# Binder substitutions against an alphaproteobacterial thioesterase-like protein

Our target is a thioesterase-like protein from Alphaproteobacteria.

Target sequence: MFTEAPLDCGRATVLPEWVDYNGHMNVGYYVLAIDQALDRSFDRFDCGKSYVERTNRSFFVLETHVRYLREVTVGAPLAFSFQLIGHDAKRLHYFIEMRHAEEGFLSATSEQIALHVDLGTRRTEVMPDHLQALFADMAAAHAALPAPEGLGRVMGLGRKS

Starting minibinder sequence: GRRLRARPRVEREPLEGLFDANGNPLARYTFYFDFEDEDGEPLFSQRITVTFRDEPSEVEPVIEVQLRRAERELGFEVDSN

The predicted pose of the binder on its target:
């Protein structure tokens, strides 16, 4: 399950409250839609809200780079995928793609670095052994994937149609 | 306590010569969130970079979305005052 490559992070549908009068999904809702997909998946990894409540530890996202690539409209079916790029004892580096589930185009991406923190001491902390093992297995399974397009990309001068 | 304060700020960088699929110019927006406890002591910092249409009025909702995400992820209420 966690060794599927890339991981399926589920589906969503673009809601009416996510779009403006112009029919454009606001950039904040691209961020929100990806966050919701991650939140459900992280809870499955024992890294999400239930983990925070149980342990007073959290995976706190230090850095996110979101790229908006192509608009979606109300009612659009969305599919999300997750690729673990790297990890160490305290950190995760991963890449999420949001696609139109029927038309197949890539709509947005999110590249993130998360850090394991102890909320009581307010300091970084090595993640527990079971999570280190989980992410090591996931990384091994995902190593066969090509680097996702746009990973770590500095913006170029190309035009996109 | 269980309450944090946030000090969000945003920096905008127009991206010369880059356009979305509809021909709108692009910009890179970097949002910085510095979280503090009720006494003003710094706790966590976060940076979110978004490449989007160069439309500054459309990016402020990112702040609200991220503050609500932080509340869920950290289990704390976050005040942006």
């Amino acid at each position: 399950m966690f060794t599927e490559a890339p991981l399926d992070c589920g589906r969503a549908t673009v809601l009416p409250e996510w779009v403006d009068y112009n029919g454009h999904m606001n950039v904040g809702y691209y961020v929100l839609a990806i966050d919701q997909a991650l939140d459900r998946s992280f809870d499955r990894f024992d890294c999400g809200k239930s983990y925070v409540e149980r342990t007073n530890r959290s995976f706190f996202v230090l850095e996110t780079h979101v790229r908006y690539l192509r608009e979606v409209t109300v009612g659009a079916p969305l599919a999300f995928s997750f690729q673990l790029i790297g990890h160490d004892a305290k950190r995760l580096h991963y890449f999420i793609e949001m696609r139109h589930a029927e038309e197949g185009f890539l709509s947005a991406t999110s590249e993130q670095i998360a850090l394991h923190v102890d909320l009581g001491t307010r300091r970084t902390e090595v993640m527990p052994d079971h999570l280190q093992a989980l992410f090591a297995d996931m990384a091994a399974a995902h190593a066969a994937l090509p680097a996702p397009e746009g990973l770590g990309r500095v913006m170029g001068l190309g035009r996109k149609s | 306590g269980r309450r944090l304060r946030a000090r969000p700020r945003v920096e905008r960088e127009p991206l010369e010569g880059l356009f979305d699929a509809n021909g709108n110019p692009l910009a890179r927006y970097t949002f910085y969130f510095d979280f503090e406890d009720e006494d003003g002591e710094p706790l966590f910092s976060q940076r979110i970079t978004v490449t989007f249409r160069d439309e500054p009025s459309e990016v402020e909702p990112v702040i609200e979305v991220q503050l609500r995400r932080a509340e869920r992820e950290l289990g704390f209420e976050v005040d942006s005052n």

Every structure and binding outcome we discuss is computed, and none is measured.

## Round 1: I48→H

We begin on the binder strand that pairs with the target's sheet, where I48 rests against target T64. With histidine here, the design is predicted to bind much more tightly, and it becomes the parent, our best so far.

H48 hydrogen-bonds to T64, so a polar partner probably suits that threonine's hydroxyl better than a hydrocarbon does. Binder F52 and F76 also gain contacts, with target Y30 and R122 respectively.

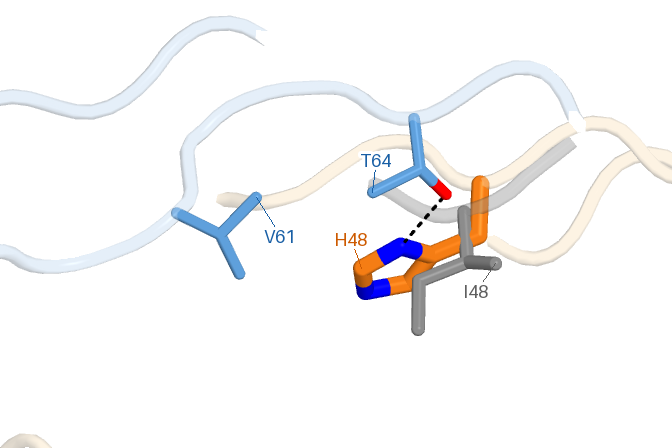
I48→H beside target V61 and T64, with the old side chain gray, the new one orange and target residues blue. In every panel, a dashed line is a polar contact in that particular model; the text counts only contacts that most of the models share.

## Round 2: R47→H/T49→S/L74→A

On that same strand, R47 forms a salt bridge with target E63, and T49 lies against target H65. L74, in the binder's helix, touches target F60. The calculation strongly disfavors this trio, so we keep the parent.

The backbone pairing survives, but H47 trades the salt bridge for a hydrogen bond, and S49 no longer leans on H65. A74 still reaches F60, while binder F35 loses it. Any of these could contribute.

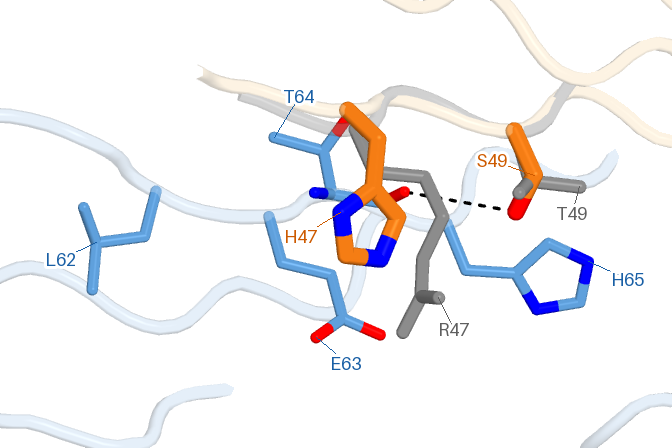
R47→H and T49→S with target L62, E63, T64 and H65.

## Round 3: N22→E/P61→I

Binder loop residue N22 only grazes target E71, and P61, in the helix, sits against target N26. Predicted binding is improved, and both substitutions go forward.

I61 spreads across target N26, G28 and Y29, whereas E22 stays peripheral. A larger hydrophobic side chain covering the space by a glycine is a plausible explanation, though neither substitution is tested alone.

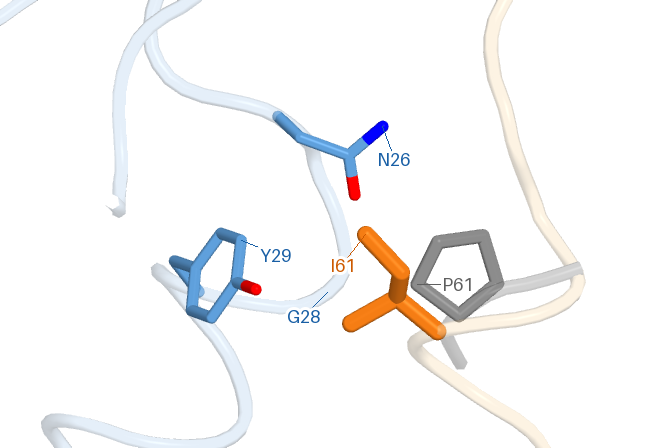
P61→I with target N26, G28 and Y29.

## Round 4: T51→D/Q66→F

T51 makes backbone hydrogen bonds with target V66 and Y68, while the helix's Q66 just brushes target V31 and T64. Predicted binding is essentially unchanged, and the parent stays.

D51 adds a hydrogen bond to target H65, and F66 settles against V31 and T64. But binder V62 loses its own contact with V31, so gains and losses may cancel.

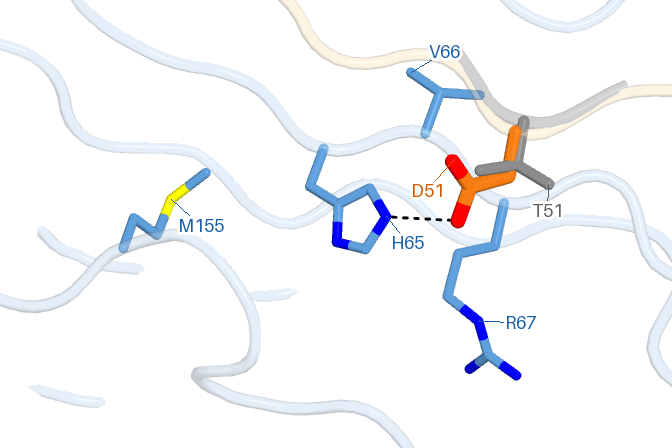
T51→D with target H65, V66, R67 and M155.

## Round 5: L18→E/T51→D/Q66→F

Now we take that pair again and add a substitution at L18, a loop residue with no lasting hold on the target. This combination is favored by the calculation and becomes the parent.

E18 forms a salt bridge with target R153. D51 and F66 behave much as before, with D51 also touching target R67. Since only L18→E separates this round from the previous one, the new charge pair probably makes the difference, at least alongside the other two.

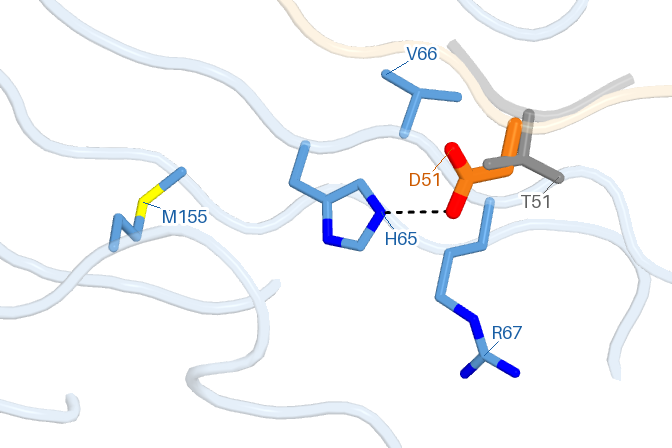
T51→D near target H65, V66, R67 and M155.

## Round 6: D51→A/E58→Y/L74→V

D51 hydrogen-bonds to target H65, the helix's E58 does so to target H24 and the V27 backbone, and L74 contacts target F60. The variant is predicted to bind far more weakly, and we drop it.

Those hydrogen bonds disappear, although Y58 finds target D20 and V74 keeps F60. Binder A21 also loses its backbone pairing with target L69. With so much shifting, we cannot blame one substitution.

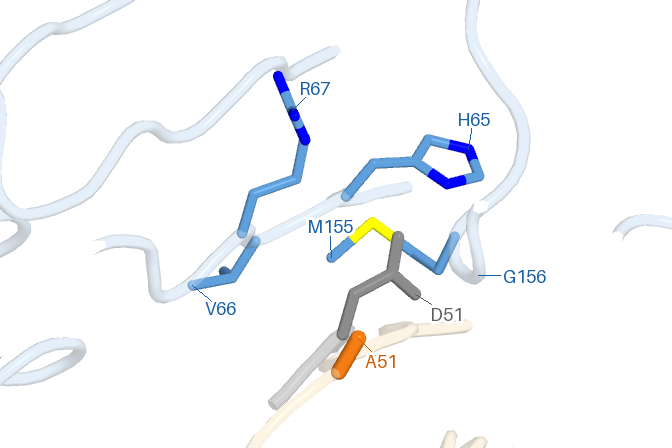
D51→A with target H65, V66, R67, M155 and G156.

## Round 7: L26→Y/R69→Y

Loop residue L26 skims target Y68. From the helix, R69 forms a salt bridge with target D35, hydrogen-bonds to target Q112 and touches target V61. Here predicted binding is sharply reduced, so the parent stands.

Y69 lies against D35 but cannot complement its charge, and the Q112 bond goes. Y26 engages Y68, while binder D20 and A21 lose their target contacts, perhaps because the new ring crowds their loop.

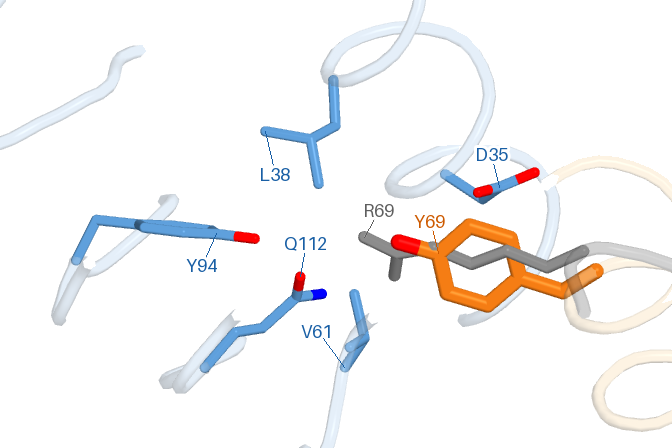
R69→Y with target D35, L38, V61, Y94 and Q112.

## Round 8: E55→Q

E55 sits in a binder loop without a regular target partner. The calculation shows no real preference, and we retain glutamate.

Q55 finds no partner either, so the charge here seems to matter little.

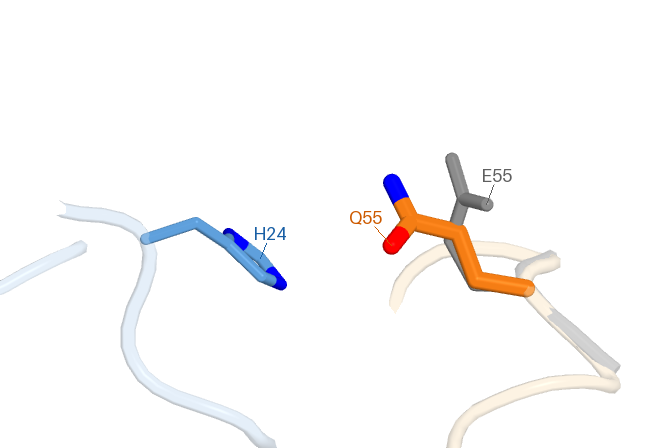
E55→Q with target H24.

## Round 9: D37→S

Binder loop residue D37 forms a salt bridge with target R122. With serine, predicted binding is about the same, and the parent remains.

S37 hardly reaches R122, so this bridge appears dispensable. A repulsive approach between binder R2 and R122 also disappears, which may offset the loss.

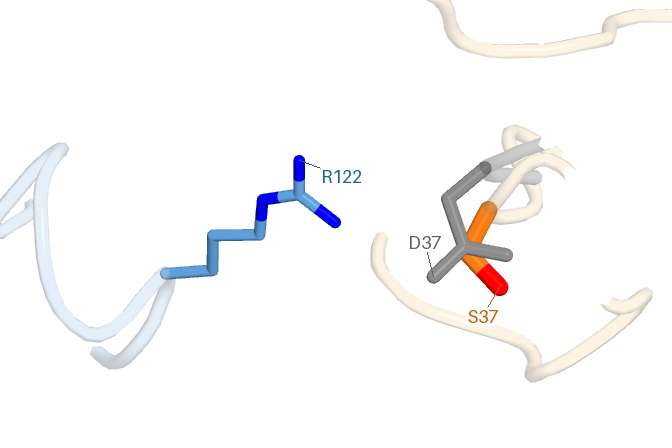
D37→S with target R122.

## Round 10: T49→V/F52→M/E58→A

T49 touches target H65, F52 rests on target V27 and Y68, and E58 hydrogen-bonds to target H24 and V27. The set leaves predicted binding roughly level and is not adopted.

V49, shaped like threonine, keeps the backbone pairing and H65 contact. M52 holds only V27, and A58 loses the hydrogen bonds. So losing E58's bonds is unlikely, by itself, to explain round 6.

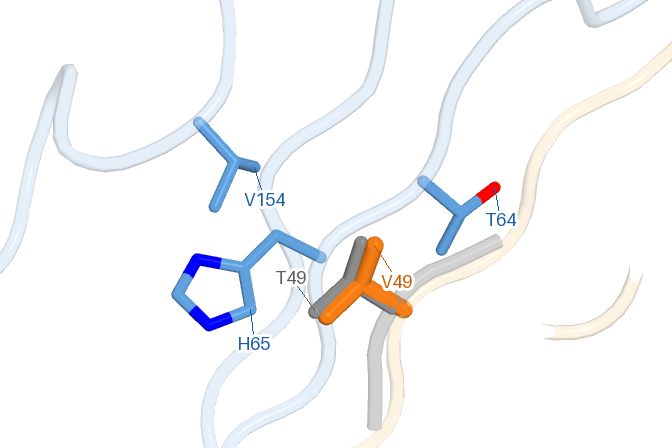
T49→V with target T64, H65 and V154.

## Round 11: T49→I/E55→Q

We return to T49, against target H65, and to the unpartnered E55. Again we have a pair to weigh against the parent: predicted binding barely moves, and neither goes forward.

I49 keeps the strand pairing and also reaches target V154, while Q55 stays free. Position 49 apparently accepts several beta-branched side chains, which generally suit strands.

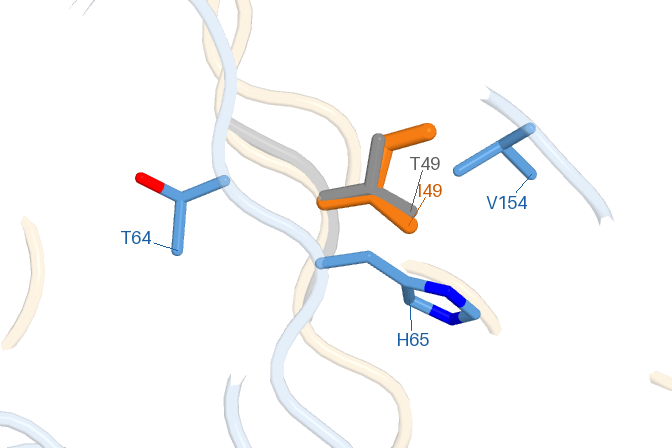
T49→I with target T64, H65 and V154.

## Round 12: E55→Q/E77→P

Neither E55 nor E77, on another binder strand, consistently contacts the target. This pair is neither favored nor disfavored by the calculation, so we keep the parent.

Both replacements remain off the interface, which probably explains the indifference.

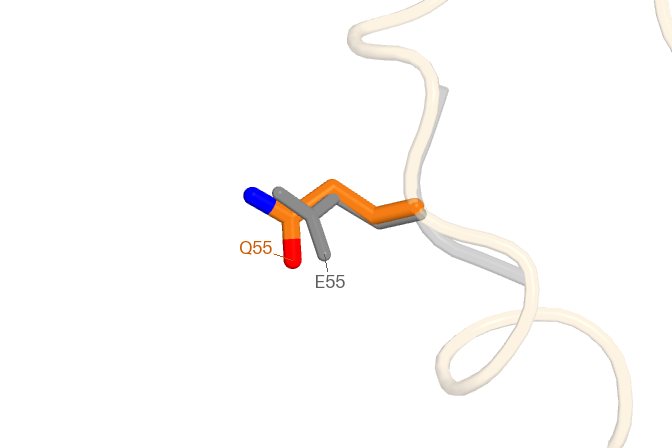
E55→Q, with no target residue near enough to draw.

## Round 13: D20→S/A21→G/E22→P

In this binder loop, D20 touches target Y68, A21 pairs its backbone with target L69 and rests on target R70, and E22 lies near the like-charged target E71. Predicted binding is reduced, and the trio is set aside.

S20 keeps Y68, but G21 and P22 lose touch with the target. Flexible glycine beside rigid proline may reshape the loop, costing more than removing the repulsion gains.

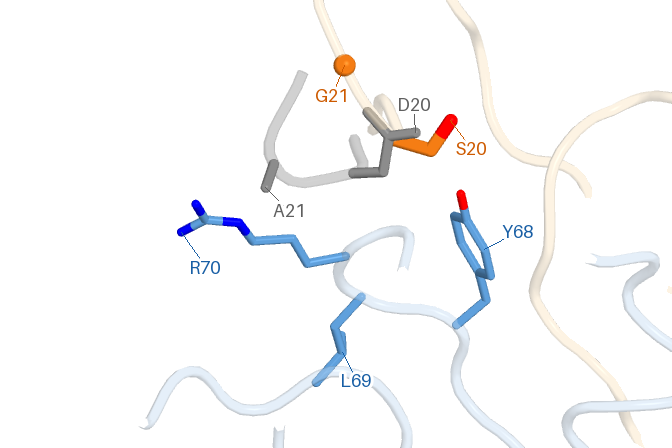
D20→S and A21→G with target Y68, L69 and R70.

## Round 14: R69→Y

Here we change only R69, the partner of target D35 and Q112. The design is predicted to bind more weakly, so arginine stays.

Y69 touches target D35 and V61 but makes neither the salt bridge nor the hydrogen bond, suggesting that this site needs more than bulk. The drop is smaller than in round 7, so L26→Y probably added to the damage there.

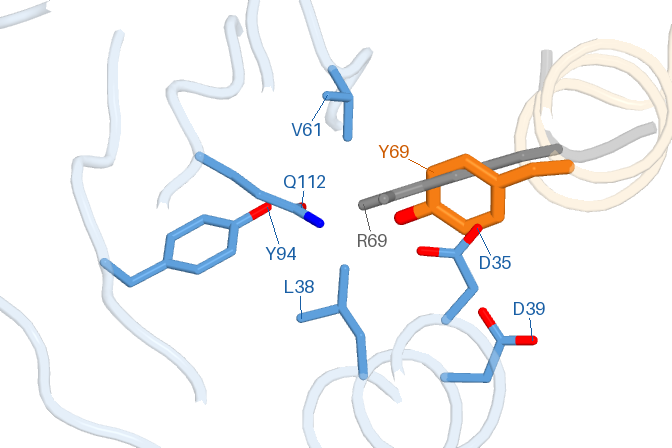
R69→Y with target D35, L38, D39, V61, Y94 and Q112.

## Round 15: F52→M/R53→P

F52 contacts target V27 and Y68. Just past the strand, R53 hydrogen-bonds to target H24 and Y68 and forms a salt bridge with target E71. Predicted binding is effectively unchanged, and the parent holds.

M52 keeps V27, and P53 merely leans on Y68. The contacts do not clearly explain why these losses cost so little.

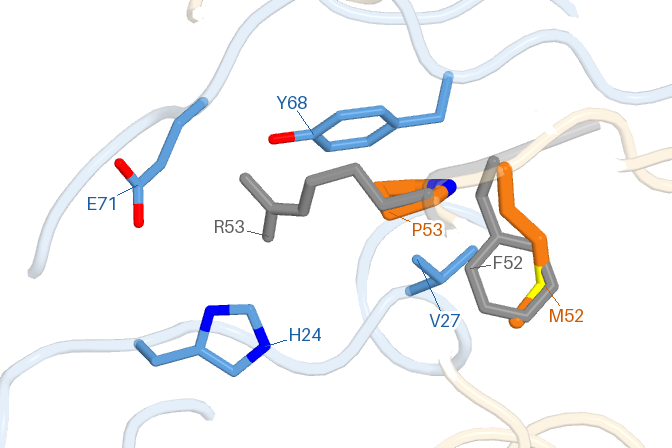
F52→M and R53→P with target H24, V27, Y68 and E71.

## The overall best: L18→E/N22→E/I48→H/T51→D/P61→I/Q66→F

Our best design comes from round 5 and is predicted to bind much more tightly than the starting one.

Its sequence: GRRLRARPRVEREPLEGEFDAEGNPLARYTFYFDFEDEDGEPLFSQRHTVDFRDEPSEVEIVIEVFLRRAERELGFEVDSN

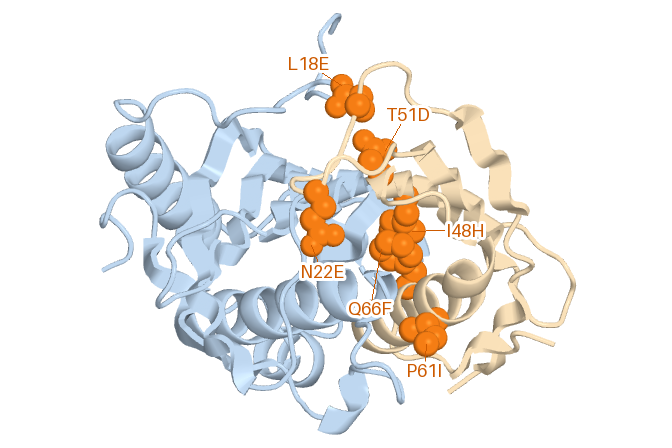
The whole complex, with the target pale blue, the binder pale orange and side chains that differ from the start as orange spheres.

So what does this target want? The predictions favor a binder strand, positions 47 to 51, paired along target L62 to Y68. The clearest gain is histidine at 48, hydrogen-bonding to target T64. Position 49 tolerates threonine, valine or isoleucine.

Beside that strand, the favored helix brings hydrophobic residues at 61, 62, 65 and 66 against target N26 to L32, with arginine at 69 meeting target D35 and Q112. Binder F35, F44 and L74 cover target F60. At the edge, the predictions favor glutamate at 18 facing target R153, and a loop that keeps A21 paired with target L69.

Avoid tyrosine at 69, especially with tyrosine at 26. Be wary of remodelling loop 20 to 22, replacing R47 or shrinking L74, although those were disfavored only in combinations. Positions 37, 52, 53, 55 and 77 accept the replacements tried, with no predicted gain.